The target is a DUF6575 domain-containing protein.

Target sequence: MLSEIKGTLLPKPPLRRLSLDLVLDYYDRPRILLERDPEGQLYLVWWSDEDGDLERWICLPLGKSRLLAISSGAMSPREAMDNPEDGYLLAVDTDTTDTIVRAVKTTTAAFPQDALPRPEATLIIPMPVSL

Starting minibinder sequence: GYSGLIQIFVDVDDEELVRRLAEEVRRRYPNLRVEYVRVPRARVRSKGRDYPPYALRIYIPAEEDIEELGRRVWRIIRDFLERNR

Every structure and effect on binding described here comes from a structure prediction model, so each is a plausible estimate and not a measurement.

## Variant 1: R57Q

The starting design is the first template. Its R57, on the third strand, rests against target P126. What happens when this arginine becomes a shorter, neutral glutamine?

Result: R57Q is expected to reduce affinity. The model can no longer place the binder with confidence, which suggests that arginine's reach or charge matters here.

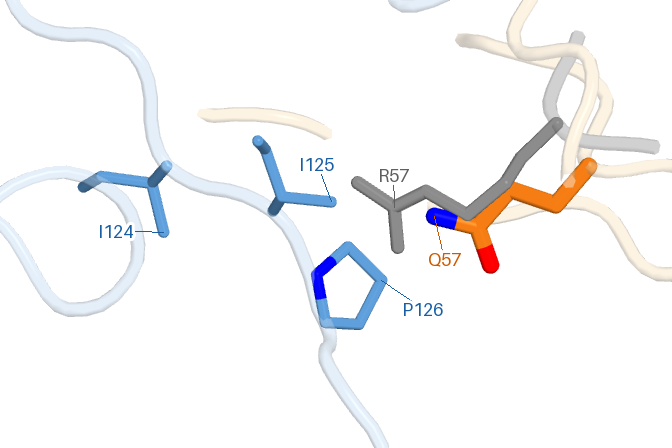
R57Q beside target I124, I125 and P126, with the old side chain in gray, the new one in orange and target residues in blue. The close-ups each come from a single predicted structure, whose polar contacts are dashed; the text goes by what most predictions agree on, which may be fewer bonds.

## Variant 2: L5F

Binder L5, on the first strand, forms a backbone hydrogen bond with target V23 and touches target I125. How does a larger, aromatic phenylalanine fare here?

Result: This variant is expected to be a weaker binder. F5 keeps the bond and meets target L22, L24, I125 and P126, while binder Q7 loses its contact with target I125. The ring may crowd its neighbors, so touching more residues need not mean fitting better.

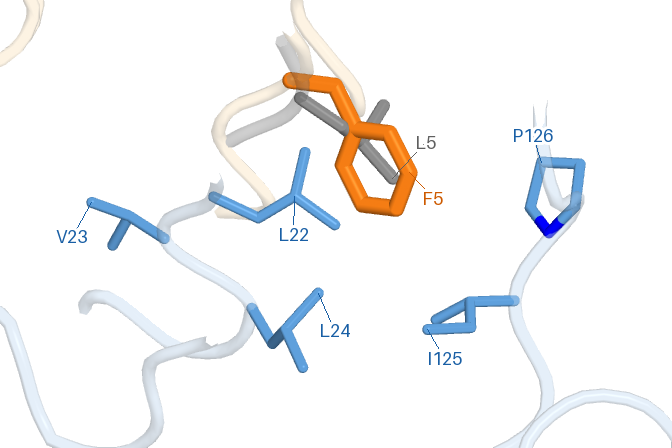
L5F with target L22, V23, L24, I125 and P126.

## Variant 3: Q7M, R43S and G48I

Binder Q7, on the first strand, pairs its backbone with target V23 and Y26 and touches I125. In the binder's long loop, R43 lies against the similarly charged target R118, to which the backbone of binder G48 hydrogen-bonds. What do Q7M, R43S and G48I do together?

Result: They are expected to enhance affinity greatly, and this variant becomes the template. The binder shifts on the target. M7 keeps the backbone pairing and contacts target L24, S43 grazes target A121, T122 and I124, and I48 settles against target Y27, R31 and W47. Binder L5 trades target I125 for M127, and binder Y2 leaves target P128.

New hydrophobic contact and the removal of R43's repulsion could both help, although binder R45 now approaches target R118. No single mutation can be given the credit.

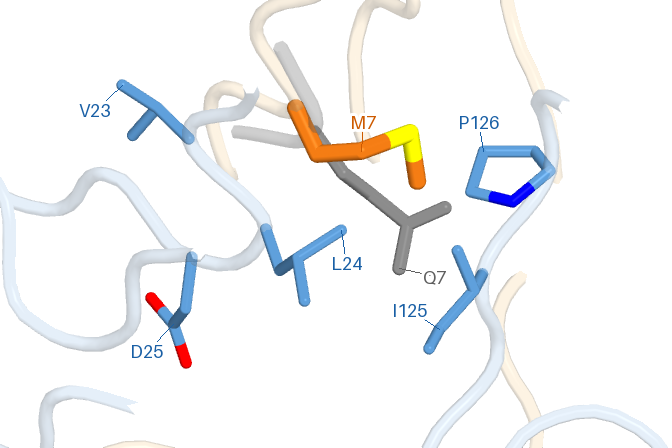
Q7M with target V23, L24, D25, I125 and P126.

## Variant 4: F9P, V39A and Y51K

On the binder's first strand, F9 leans on target D25 and pairs its backbone with target Y26. Binder loop residues V39 and Y51 have no consistent partner on the target. What follows from combining F9P, V39A and Y51K?

Result: By the model, this variant is far less likely to bind, and it has no reliable placement. Proline lacks a backbone amide hydrogen and probably disrupts the strand pairing, though the other mutations may contribute.

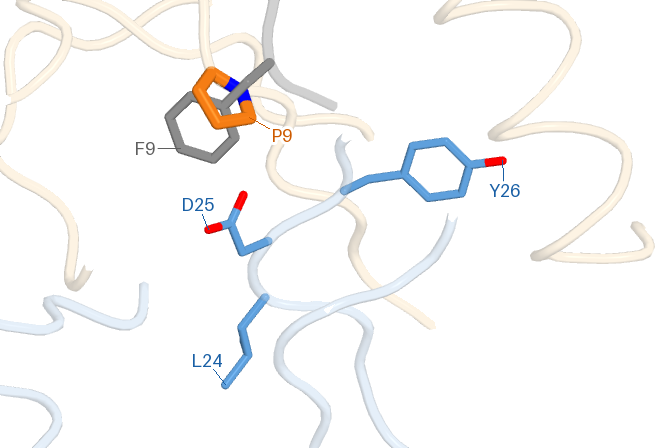
F9P with target L24, D25 and Y26.

## Variant 5: S43L

The template's loop residue S43 only brushes target A121, T122 and I124. What does a bulkier, hydrophobic leucine do in its place?

Result: S43L is expected to reduce affinity sharply, and the complex becomes uncertain. A small polar side chain may suit the way this loop now lies against the target.

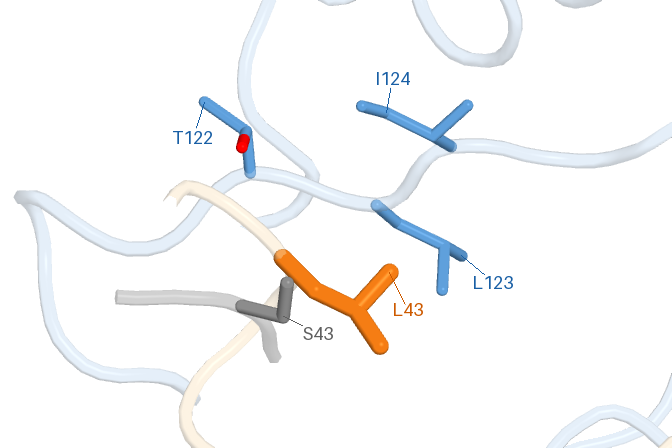
S43L with target T122, L123 and I124.

## Variant 6: W74F

Binder W74, on the second helix, lies against target Y26, Y27 and D28 and hydrogen-bonds to D28. How does phenylalanine, another aromatic residue, compare?

Result: A much weaker binder is expected, with no dependable binding geometry. Phenylalanine has a smaller ring and no side-chain hydrogen bond donor, and either difference could matter.

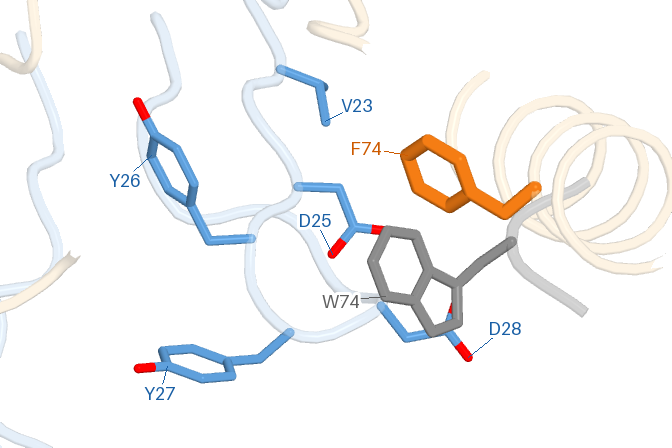
W74F with target V23, D25, Y26, Y27 and D28.

## Variant 7: L5V

In the current template, L5 pairs its backbone with target V23 and reaches target P126 and M127. What is the effect of shortening it to valine?

Result: L5V makes the design far less likely to bind, by the model, which finds no convincing arrangement for the two chains. Valine usually suits strands, but its branching next to the backbone may fit this particular spot poorly.

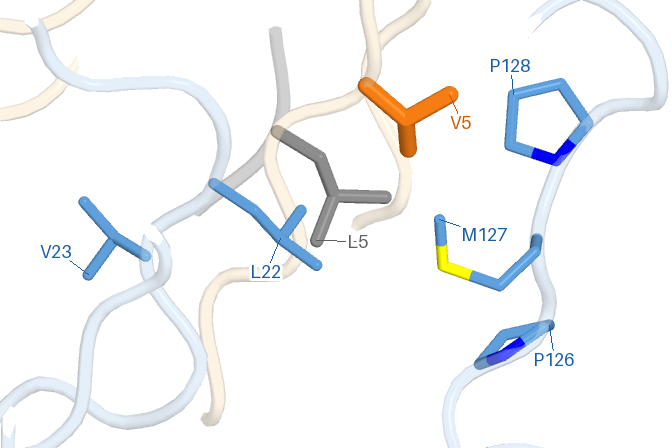
L5V with target L22, V23, P126, M127 and P128.

## Variant 8: I6P, F9Y and P40R

On the binder's first strand, I6 contacts target V23 and Y26, while F9 touches target D25 and pairs with the backbone of Y26. Binder P40, in the loop, skims target I124. How do I6P, F9Y and P40R change the prediction?

Result: Together they are expected to reduce affinity greatly, leaving the binder's position unresolved. A proline within the pairing strand is again a likely cause, but its effect cannot be separated from the others.

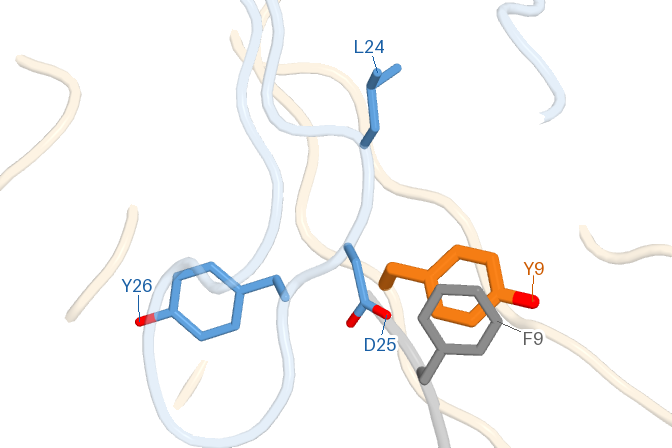
F9Y with target L24, D25 and Y26, the variant superimposed on the template's pose.

## Variant 9: R71E

Binder R71, on the second helix, hydrogen-bonds through its backbone to target Y26. What happens when glutamate reverses its charge?

Result: The variant is expected to be a weaker binder. E71 retains only a glancing contact with target Y26. Binder Y51 gains contact with target D25 and binder Y59 with target P128, while binder L5 loses target M127. Giving up a positive charge may be unfavorable near this acidic stretch of the target.

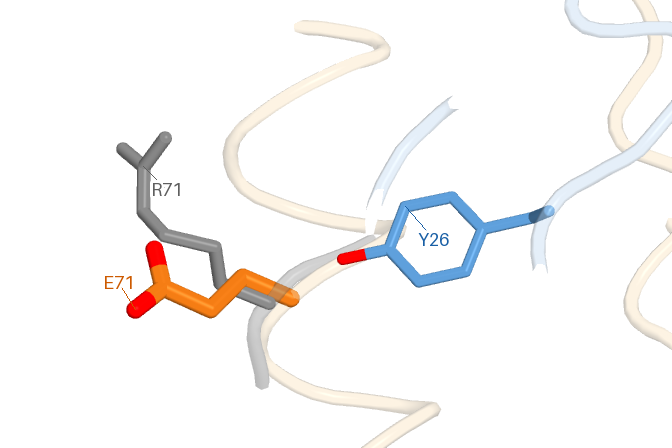
R71E with target Y26.

## Variant 10: L5G

Binder L5 offers its backbone to target V23 and its side chain to target P126 and M127. What if glycine removes that side chain altogether?

Result: L5G is expected to reduce affinity. The bond to target V23 survives, but the side-chain contacts vanish. Binder V44 and R45 gain backbone hydrogen bonds to target R118, and R45 forms a salt bridge with target D25, apparently without making up the loss. Since glycine costs less than valine did, size alone cannot explain this position.

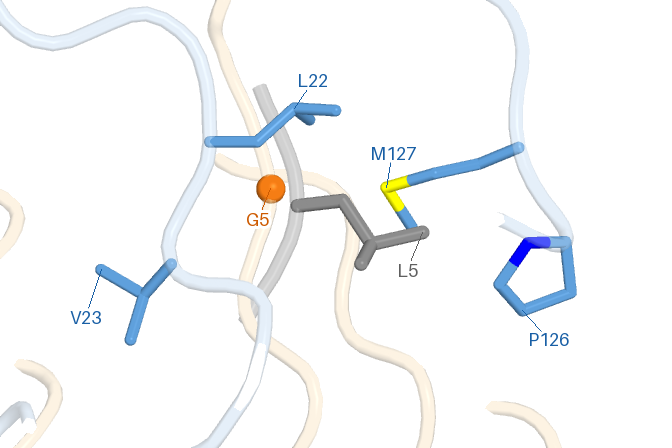
L5G with target L22, V23, P126 and M127.

## Variant 11: S43G

Binder S43 sits at the fringe of target A121, T122 and I124. How does the loop respond to a smaller, more flexible glycine?

Result: By the model, the design is less likely to bind. G43 makes faint contact with target R118 and A121, and binder R45 is no longer close to the charge of R118. These contacts do not explain the decline, though a looser loop might.

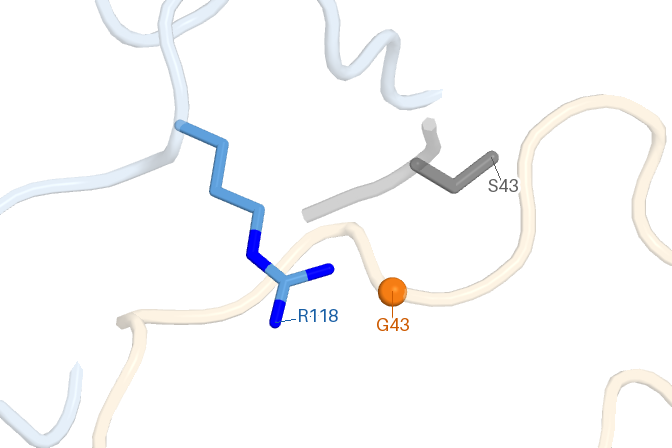
S43G with target R118, the old binder superimposed on the new pose.

## Variant 12: G4A, A42D and K47I

Binder G4, on the first strand, lightly touches target D21, L22 and M127. In the binder's loop, A42 pairs its backbone with target T122. Binder K47 rests on target W47, hydrogen-bonds to the backbones of target S48 and D114, and forms a salt bridge with target D49. What comes of G4A, A42D and K47I?

Result: The combination is expected to give a weaker binder. A4 grazes target D21 and L22, D42 keeps the backbone bond, and I47 contacts only target W46. Binder L5 also loses target M127. The loss of lysine's polar interactions is a plausible cause, though this variant does not isolate it.

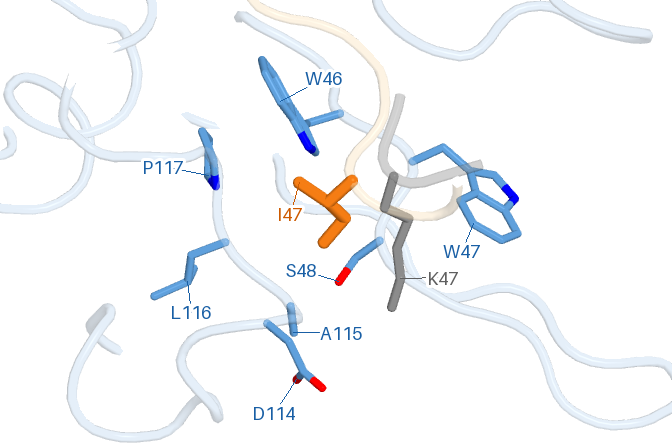
K47I with target W46, W47, S48, D114, A115, L116 and P117.

## Variant 13: R71Q

The link from binder R71 to target Y26 runs through the binder's backbone. How does a neutral, polar glutamine serve here?

Result: R71Q is expected to reduce affinity. The hydrogen bond remains and binder L5 gains target L22, but binder K47 loses its contact with target W47. As both glutamate and glutamine fall short, arginine's charge or length may help in a way its direct contacts do not show.

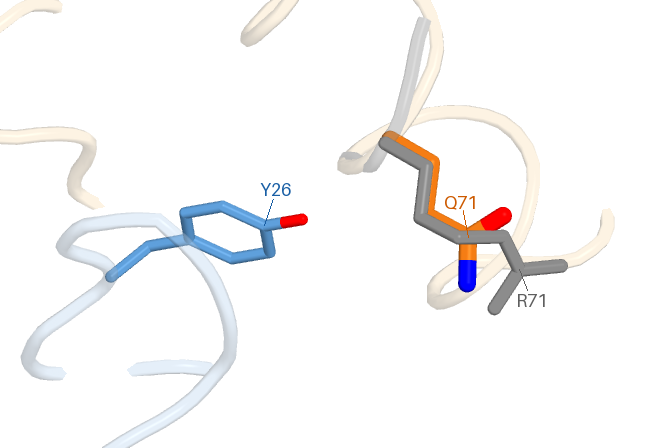
R71Q with target Y26.

## Variant 14: G70L

Binder G70, on the second helix, also makes a backbone hydrogen bond to target Y26. What does leucine, a larger residue that generally favors helices, do here?

Result: This variant is far less likely to bind, by the model, and no trustworthy complex emerges. The absence of a side chain probably lets the helix approach target Y26 closely, and leucine may get in the way.

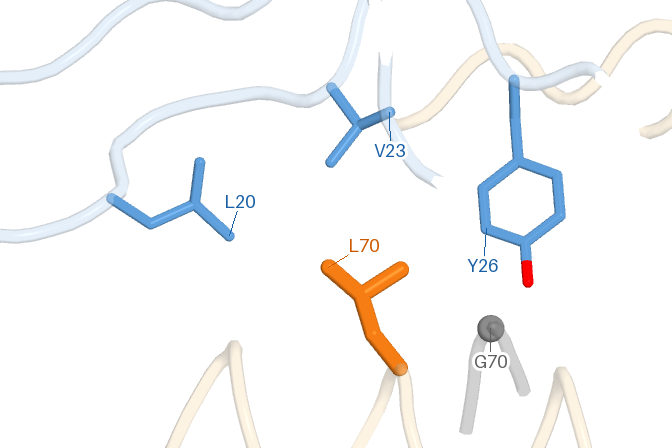
G70L with target L20, V23 and Y26.

## Variant 15: V44H

In the binder's loop, V44 nestles among target W46, P77, A121 and L123 and pairs its backbone with target T122. What changes with histidine?

Result: A weaker binder is expected. H44 loses those interactions and only skims target D25, I32 and T122, while binder K47 slips off target W47. The hydrophobic pocket seems to prefer compact valine to a larger, polar ring.

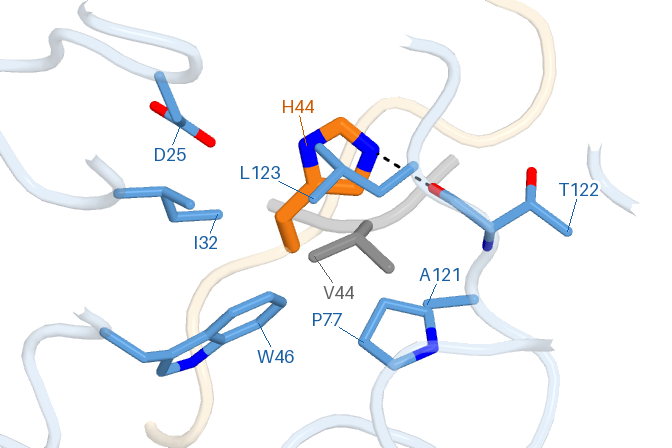
V44H with target D25, I32, W46, P77, A121, T122 and L123.

## Variant 16: W74R

Binder W74 covers target Y26, Y27 and D28, with a hydrogen bond to the last. How does positively charged arginine fare beside these tyrosines and aspartate?

Result: W74R is expected to reduce affinity severely, and the model cannot settle on where the binder sits. Taken with W74F, this suggests that the site favors tryptophan's combination of a broad ring and a hydrogen bond donor.

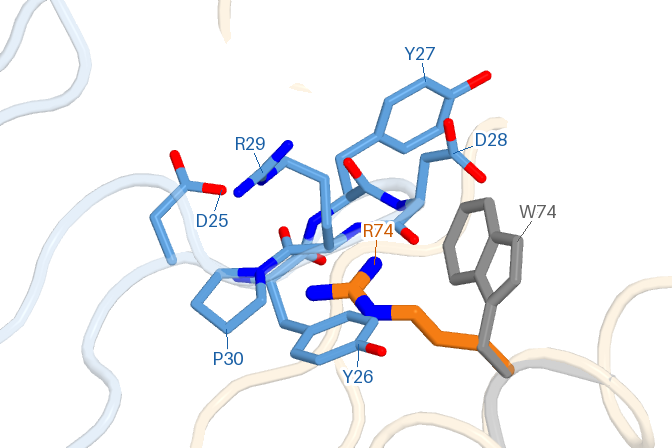
W74R with target D25, Y26, Y27, D28, R29 and P30, the variant superimposed on the template's pose.

## Variant 17: I8K, V44I and K47L

Binder I8, on the first strand, touches target Y26. Binder V44 occupies the pocket by target W46 and pairs with T122, while binder K47 engages target W47, S48, D49 and D114. What is the joint effect of I8K, V44I and K47L?

Result: The variant is expected to be a much weaker binder, with no well-defined position on the target. It puts a charge at a hydrophobic strand position, enlarges the pocket residue and removes a salt bridge partner. Any of these could be responsible.

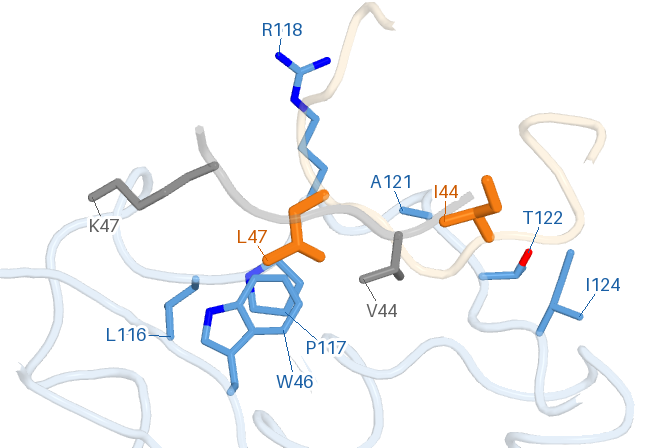
K47L and V44I with target W46, L116, P117, R118, A121, T122 and I124, the variant superimposed on the template's pose.

## Variant 18: A42N

Binder A42, in the loop, shares a backbone hydrogen bond with target T122. What happens when it becomes a polar asparagine?

Result: A42N is expected to enhance affinity, and this variant becomes the template. N42 makes the same backbone bond, so the contacts do not explain the gain. Asparagine may favor the loop's bound shape.

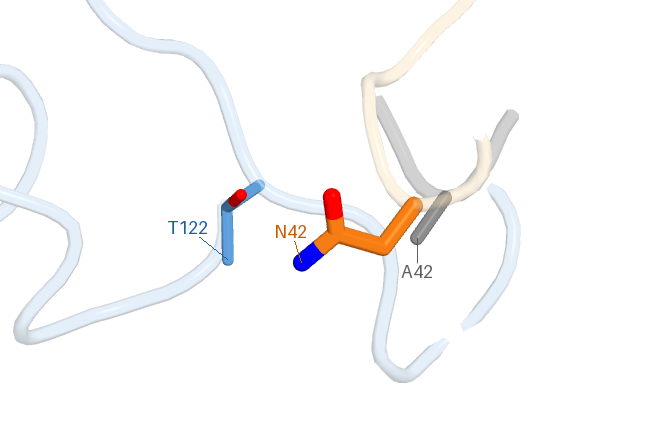
A42N with target T122.

## Variant 19: R45E

In the new template, loop residue R45 has only marginal contact with target D25, I32 and W46. What does reversing its charge with glutamate do?

Result: By the model, this variant is far less likely to bind. E45 brushes target D25 and T122. Binder S46 loses both its backbone hydrogen bond to target D25 and its contact with target R31, and binder E67 leaves target L20. Repulsion between E45 and target D25 may displace the loop.

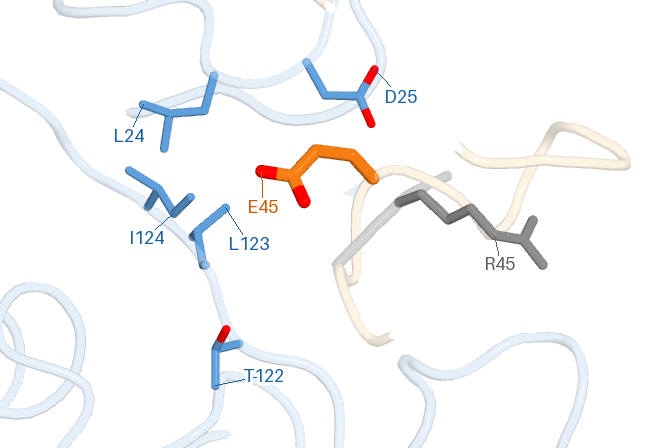
R45E with target L24, D25, T122, L123 and I124.

## The best design

Variant 18 is the best overall. It carries Q7M, A42N, R43S and G48I, has a confidently modelled interface, and is expected to be a much stronger binder than the starting design.

Final sequence: GYSGLIMIFVDVDDEELVRRLAEEVRRRYPNLRVEYVRVPRNSVRSKIRDYPPYALRIYIPAEEDIEELGRRVWRIIRDFLERNR

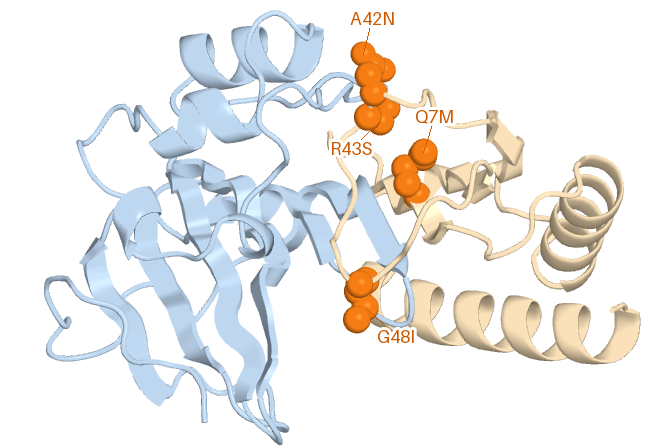
The whole final complex, with the target in pale blue, the binder in pale orange and the side chains that differ from the start as orange spheres.

## What this target wants from a binder

The predictions favor a binder strand, positions 5 to 9, that pairs its backbone with target V23 and Y26 and carries hydrophobic side chains: L5, I6, M7, I8 and F9. Leucine is preferred to phenylalanine, valine or glycine at position 5. On the third strand, binder R57 meets target P126 and is preferred to glutamine.

On the binder's second helix, they favor glycine at 70, close to target Y26, arginine at 71, and tryptophan at 74 to span target Y26 to D28.

In the binder's loop, they favor a compact hydrophobic V44 among target W46, P77, A121 and L123, a positive K47 beside target D49, and a hydrophobic I48 against target Y27, R31 and W47. Asparagine at 42 and serine at 43 are the best residues tried there. Support for M7, K47 and I48, as for I6, I8 and F9, rests on modelled contacts and combined mutations only.

The predictions argue against proline in the pairing strand, leucine at binder positions 43 and 70, a polar ring at 44, a negative charge at 45 or 71, and trading W74 for phenylalanine or arginine. Light contact does not make a position safe to change: binder S43 and R45 hardly meet the target, yet a single mutation at either can greatly reduce predicted affinity.